Single substitutions in a minibinder against a DUF7674 domain-containing protein

Target, the DUF7674 domain-containing protein from Gemmatimonas aurantiaca: MLTTAEVMSKLQSIAPGFGEYWNDPENLFRADDGSFTFHGMFVEFSHYVREEFELLDEATRVQLFQFAEECAAHRQRSDTELSNAVYTCFIENLTNEPISAQIRSYLGPKSLALFDAWDNPAGPDAA

Starting binder, 72 residues: LRRRVDFLMEQLEKLEGMAERIEAAAEAEDGEAYEWLLQRFILFAAVLRPATEKAARLIRKELRDGRDGRRR

The binder lays two helices across a site that combines hydrophobic target residues (Leu28, Phe29, Val43, Trp118) with polar and charged ones (His39, Arg50, Thr88, Glu92, Asn93). All structures and binding effects here are computed estimates that await experimental confirmation. Each candidate carries one substitution in the template, the best design so far, and replaces it only if predicted to bind better.

Should binder Phe7 be changed to Tyr, recognition of the target is predicted to improve. Both rings, projecting from the first helix, rest against target Phe29, Val43, His47 and Arg50, but tyrosine also forms hydrogen bonds to the backbone of Val43 and His47. The gain probably comes from adding a hydroxyl while preserving the aromatic fit. Tyr7 enters the template.

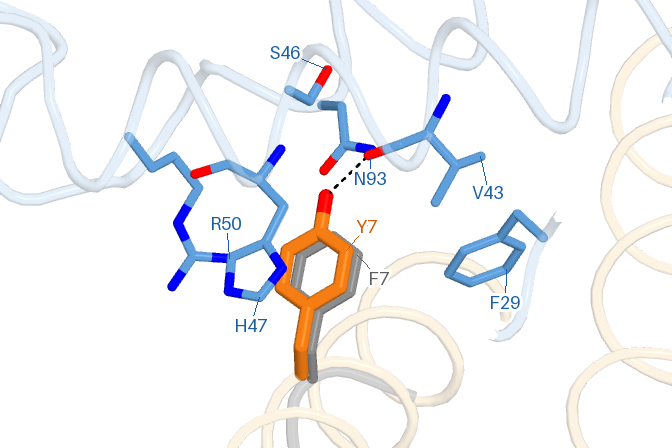
Binder Phe7 (gray) to Tyr (orange), with target residues including Phe29, Val43, His47 and Arg50 in blue. Throughout, dashed lines are the polar contacts of just the one model drawn; the description keeps to bonds found in a majority of the models.

Given Trp36 to Asp in the binder's second helix, binding is expected to be unaltered. Tryptophan lies against target Leu114, whereas aspartate forms a salt bridge with target Arg75. The new charge pair may offset the lost hydrophobic contact. The template keeps Trp36.

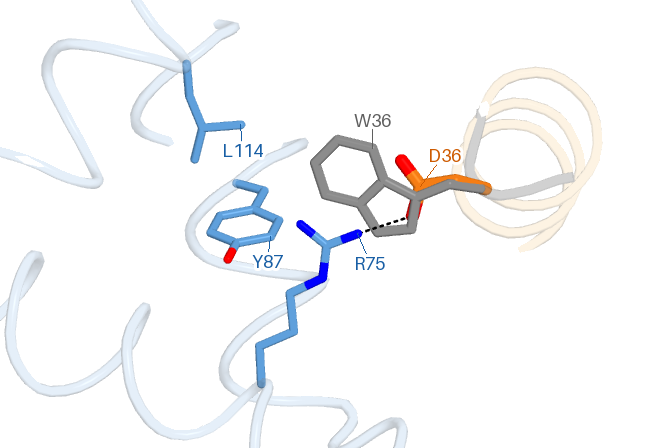
Binder Trp36 to Asp, with target Arg75, Tyr87 and Leu114.

Computationally, the binder carrying Gln39 to His binds comparably to the template. Either side chain only grazes target Asn84 from the second helix, so there seems little to gain or lose, and Gln39 stays.

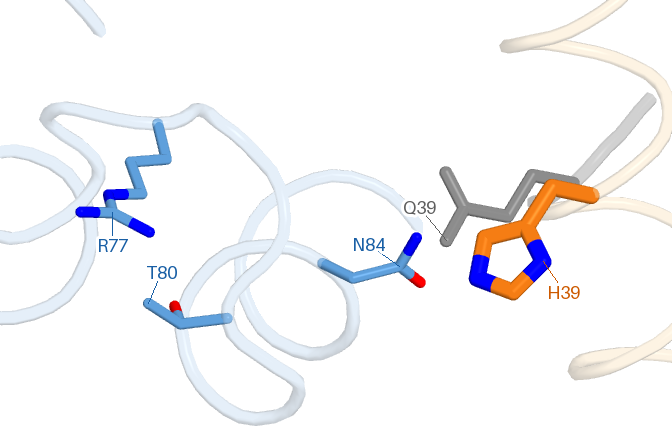
Binder Gln39 to His, with target Arg77, Thr80 and Asn84.

With Lys14 to Gln, the modelled binder appears to hold the target just as tightly. From the first helix, lysine hydrogen-bonds to the backbone of target Asn93 and Thr95 and pairs with target Glu97, while glutamine merely brushes target Glu92 and Asn93. The lysine's contacts thus seem to bring little net benefit, although the template retains it.

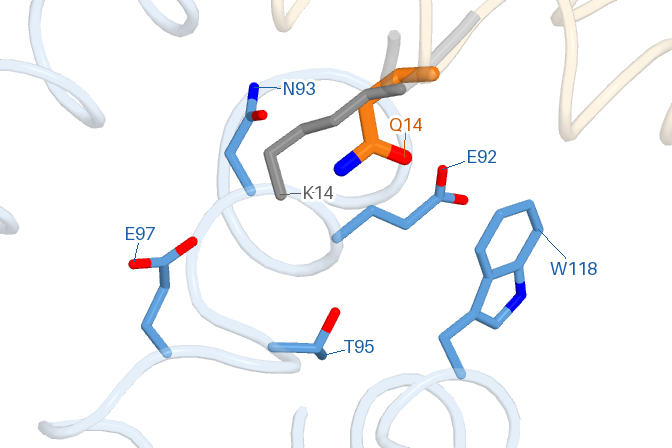
Binder Lys14 to Gln, with target Glu92, Asn93, Thr95 and Glu97.

Should Arg40 in the binder's second helix become Lys, predicted recognition continues unaltered. Lysine preserves the salt bridge to target Glu92, the hydrogen bond to target Thr88 and the contact with target Trp118. Another long, positively charged side chain can apparently do the same work. Arg40 remains.

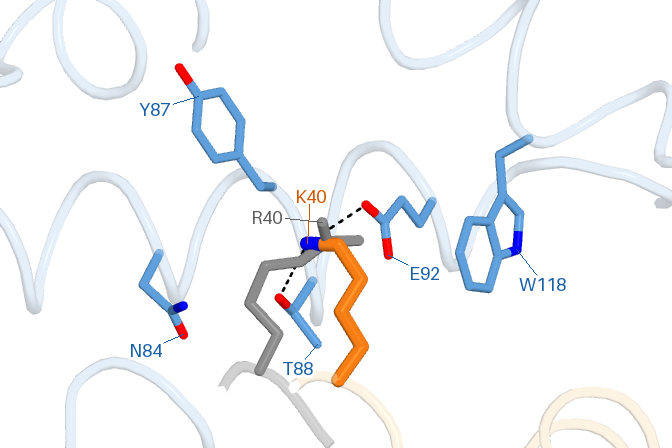
Binder Arg40 to Lys, with target Thr88, Glu92 and Trp118.

Given binder Glu10 to Pro, the model expects diminished binding. Glutamate forms a salt bridge with target Arg50, whereas proline finds no lasting partner. Proline also lacks the backbone amide hydrogen that a helix relies on, so it may distort the first helix, and the contacts of binder Tyr7 and Lys14 do shift. The candidate is set aside.

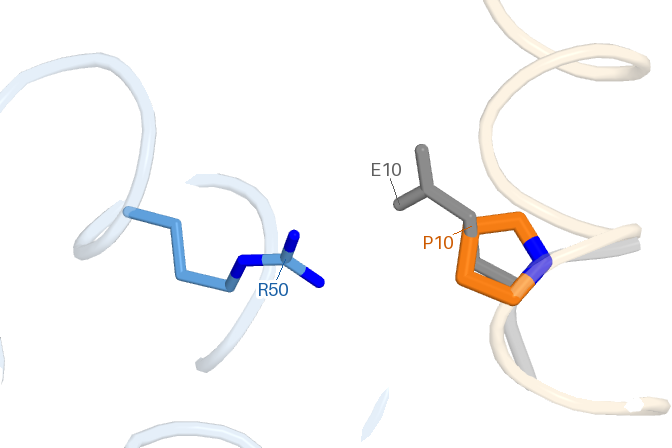
Binder Glu10 to Pro, with target Arg50.

In the calculations, the binder carrying Glu10 to Gln binds on a par with the template. A hydrogen bond to target Arg50 replaces the salt bridge. The negative charge therefore looks dispensable, which suggests that proline's penalty comes from losing the contact altogether or from straining the helix. Glu10 is retained.

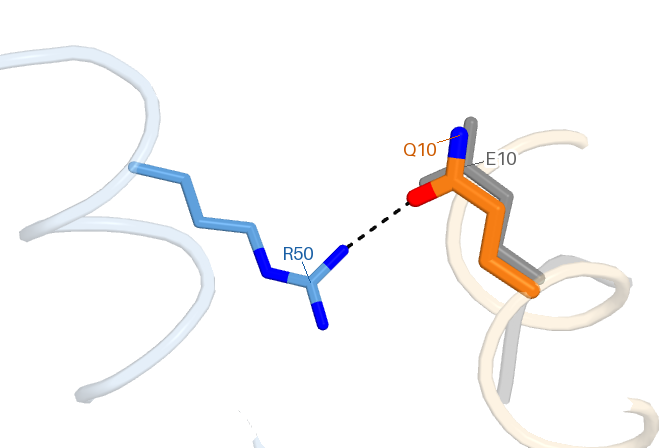
Binder Glu10 to Gln, with target Arg50.

With Leu58 to Asn, the binder is predicted to bind just as tightly. Leucine, late in the second helix, leans on target Glu26, while asparagine makes only glancing contact with target Leu28. This peripheral packing appears to matter little, and the template is unchanged.

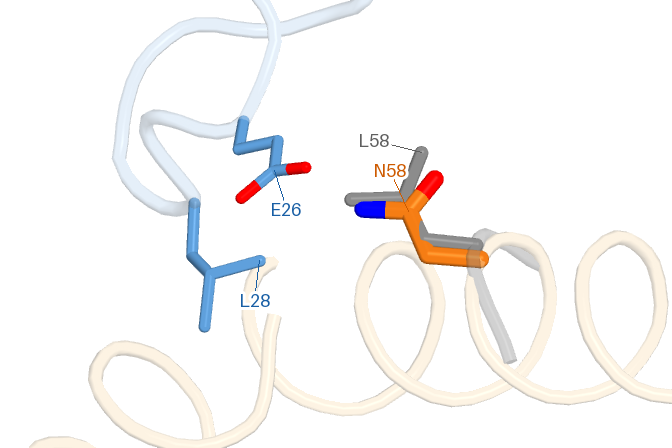
Binder Leu58 to Asn, with target Glu26 and Leu28.

Should binder Leu1 be changed to Trp, recognition is expected to deteriorate. This terminal loop residue keeps its backbone hydrogen bond to target Glu26, and the indole adds packing against the same residue. These contacts do not explain the decline. Leu1 stays.

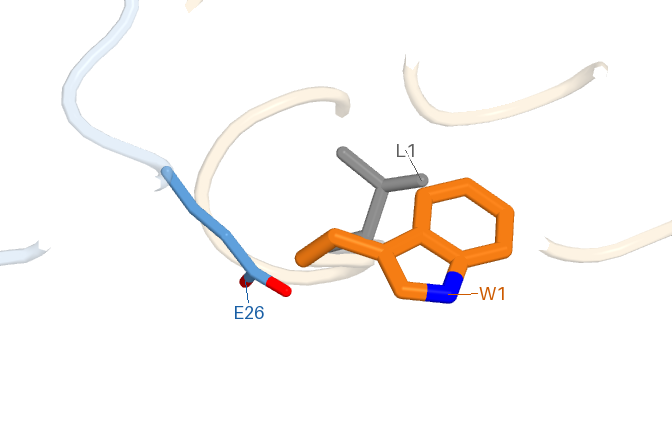
Binder Leu1 to Trp, with target Glu26.

Given binder Arg40 to Ile, predicted binding is diminished. Isoleucine still touches target Thr88 but gives up the hydrogen bond to it, the salt bridge with target Glu92 and the contact with target Trp118. A shorter, nonpolar side chain probably cannot satisfy this polar patch as arginine and lysine do, and the substitution is dropped.

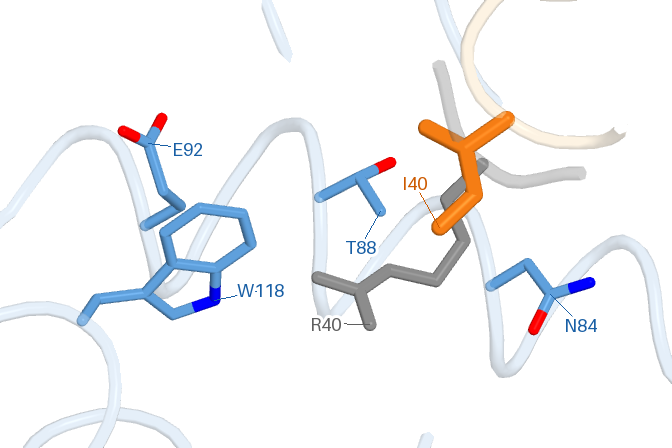
Binder Arg40 to Ile, with target Thr88, Glu92 and Trp118.

Computationally, the binder carrying Leu43 to Glu binds more favorably than the template. Leucine, in the second helix, sits against target His39. Glutamate maintains that contact and adds hydrogen bonds to target His39 and Asn84, whose donor groups plausibly suit a carboxylate better than a hydrocarbon. Binder Trp36 also gains a hydrogen bond to Asn84, while binder Tyr7 trades its backbone bonds and its contact with target Phe29 for a hydrogen bond to target Ser46. Glu43 joins Tyr7 in the template.

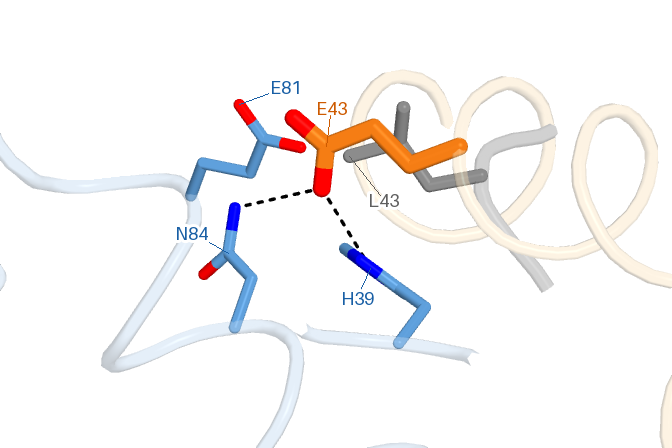
Binder Leu43 to Glu, with target His39, Glu81 and Asn84.

With Arg40 to Thr, the modelled binder appears to bind less tightly. Threonine rests against target Thr88 without arginine's hydrogen bond to it or the salt bridge to target Glu92, and binder Glu43 loses its bond to target Asn84. Taken with the lysine and isoleucine results, this suggests that polarity alone is insufficient and that the position needs reach, positive charge or both. Arg40 is kept.

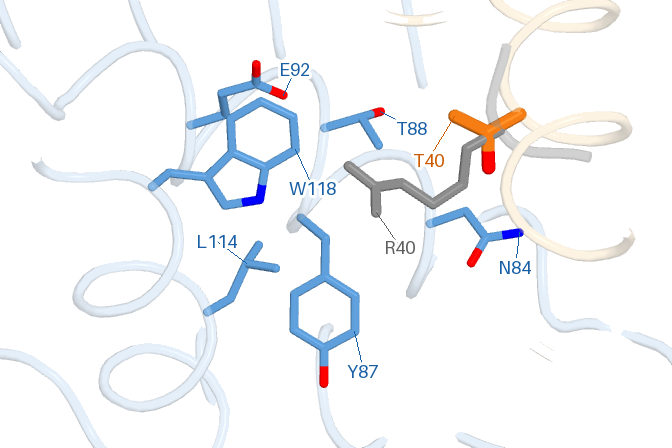
Binder Arg40 to Thr, with target Asn84, Thr88 and Glu92.

Should binder Gln39 become Thr, recognition is predicted to continue unaltered. Glutamine skims target Thr80 and Asn84, and threonine skims only the latter. As with histidine, the position seems too loosely engaged to matter much, and Gln39 remains.

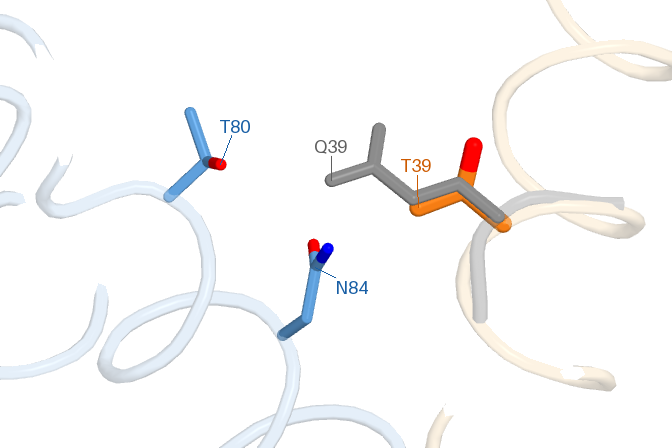
Binder Gln39 to Thr, with target Thr80 and Asn84.

Given Leu8 to His in the binder's first helix, the model expects no change in binding. Both side chains lie against target Leu28, so the imidazole ring apparently supplies an adequate contact surface. The template keeps Leu8.

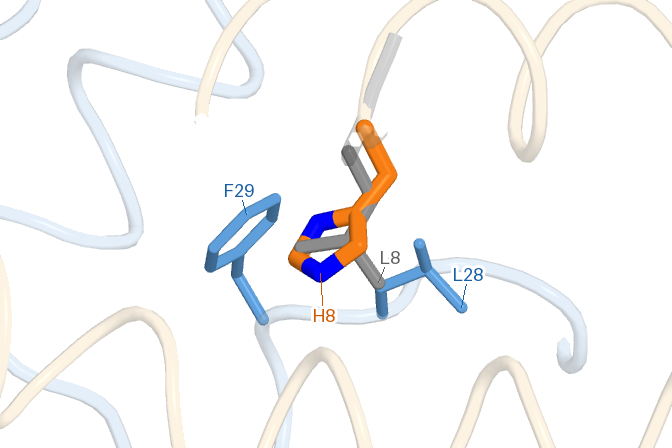
Binder Leu8 to His, with target Leu28 and Phe29.

The binder carrying Pro50 to Ala is computed to bind comparably to the template. Neither residue makes sustained contact with the target. Alanine generally suits a helix better, but any such benefit to the second helix does not show in the outcome, and Pro50 stays.

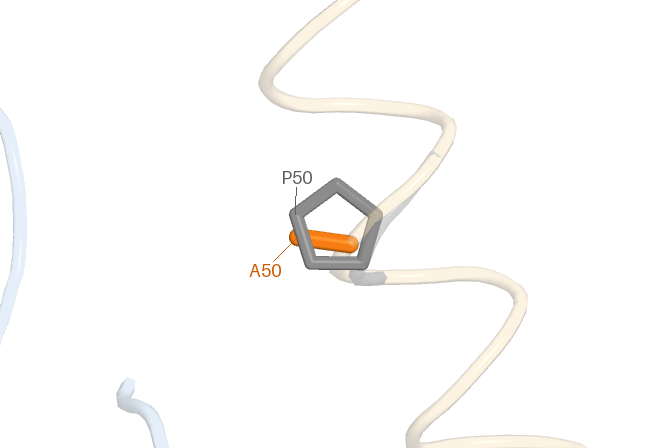
Binder Pro50 to Ala, with no target residue near enough to be drawn.

With Trp36 to Gly, the binder is predicted to bind less tightly. In the current template, tryptophan hydrogen-bonds to target Asn84 and lies against target Tyr87, and glycine does neither. Aspartate, tolerated in an earlier template, offers a salt bridge in exchange, whereas glycine offers no replacement and may also loosen the helix. Trp36 is retained.

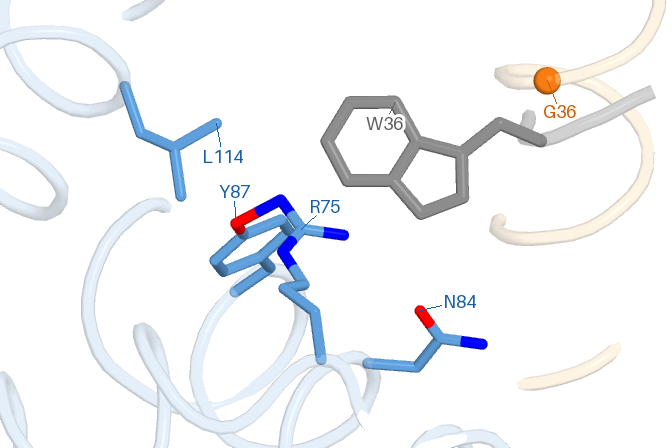
Binder Trp36 to Gly, with target Arg75, Asn84, Tyr87 and Leu114.

Should binder Lys14 be changed to His, recognition is expected to improve. Lysine in this template only rests against target Asn93. Histidine instead hydrogen-bonds to target Glu92 and the backbone of target Thr88, and fits against Glu92 and target Trp118, which binder Met18 now also contacts. A compact ring that combines hydrogen bonding with packing seems to suit this spot better than flexible lysine or glutamine. His14 is carried forward.

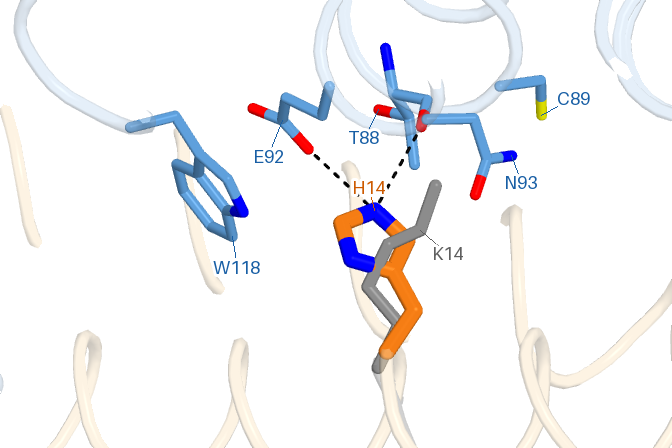
Binder Lys14 to His, with target Thr88, Glu92, Asn93 and Trp118.

Given Met18 to Leu in the binder's first helix, expected binding is unaltered. Leucine loses methionine's contact with target Thr88 but stays against target Trp118, although binder Leu37 no longer touches that ring. Hydrophobic cover from either side chain may be sufficient. Met18 remains.

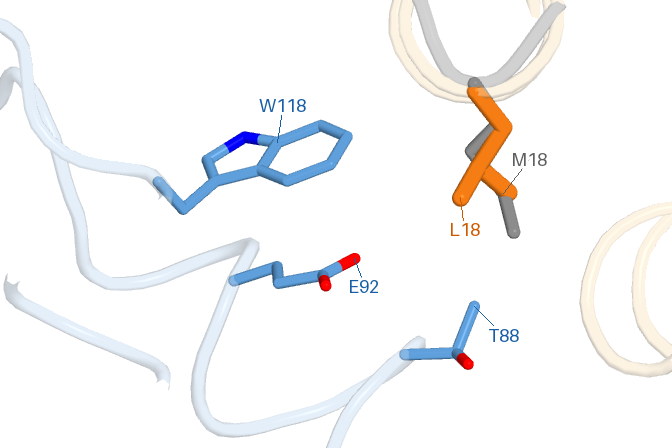
Binder Met18 to Leu, with target Thr88, Glu92 and Trp118.

Computationally, the binder carrying Phe44 to His binds about as well as the template. Phenylalanine, in the second helix, meets target Thr88 and Cys89, while the smaller ring reaches only Thr88. The cysteine contact appears to add little, and the template keeps Phe44.

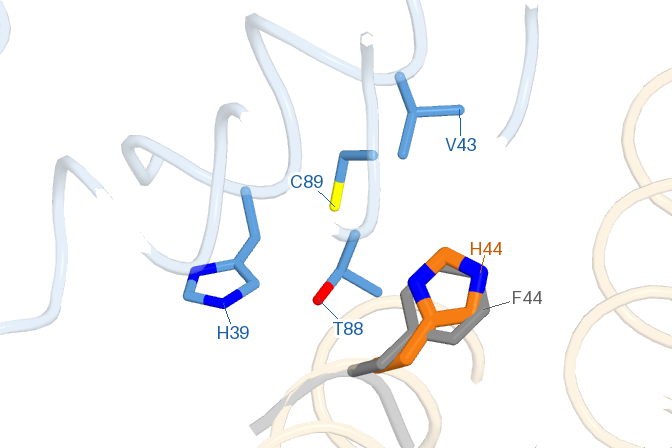
Binder Phe44 to His, with target His39, Val43, Thr88 and Cys89.

The best design overall combines Phe7 to Tyr, Leu43 to Glu and Lys14 to His. It is predicted to bind far better than the starting binder, and its interface is modelled with confidence.

Final binder: LRRRVDYLMEQLEHLEGMAERIEAAAEAEDGEAYEWLLQRFIEFAAVLRPATEKAARLIRKELRDGRDGRRR

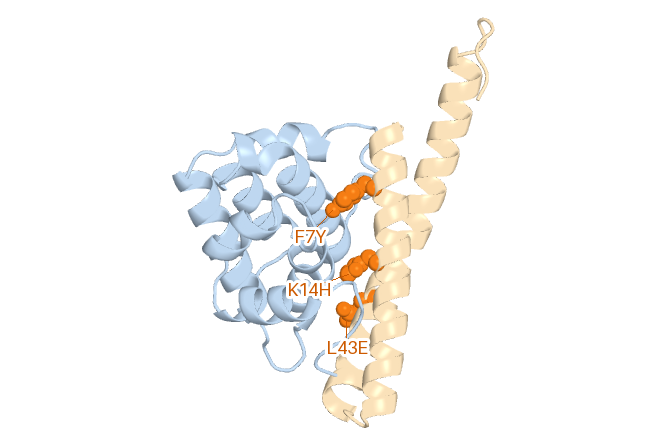
The whole final complex, with the target in pale blue, the binder in pale orange and the side chains that differ from the start as orange spheres.

Against this target, the predictions favor side chains that add hydrogen bonds while still packing closely. On the binder's first helix, that means a hydroxyl-bearing aromatic at position 7, beside target Val43, Ser46, His47 and Arg50, and histidine at position 14, among target Thr88, Glu92 and Trp118. On the second helix, it means glutamate at position 43 for target His39 and Asn84, and a long, positively charged residue at position 40 for target Thr88 and Glu92. Binder position 36 appears to need a side chain that engages the target, as tryptophan and aspartate do, and position 10 is served by either glutamate or glutamine facing target Arg50.

Binder positions 8, 18, 39, 44, 50 and 58 tolerate the substitutions tried without gaining from them. Binder Arg4, Arg21 and Lys54 make extensive modelled contacts, but their importance is untested. The predictions argue against short, uncharged residues at binder position 40, proline at 10, glycine at 36 and tryptophan at 1.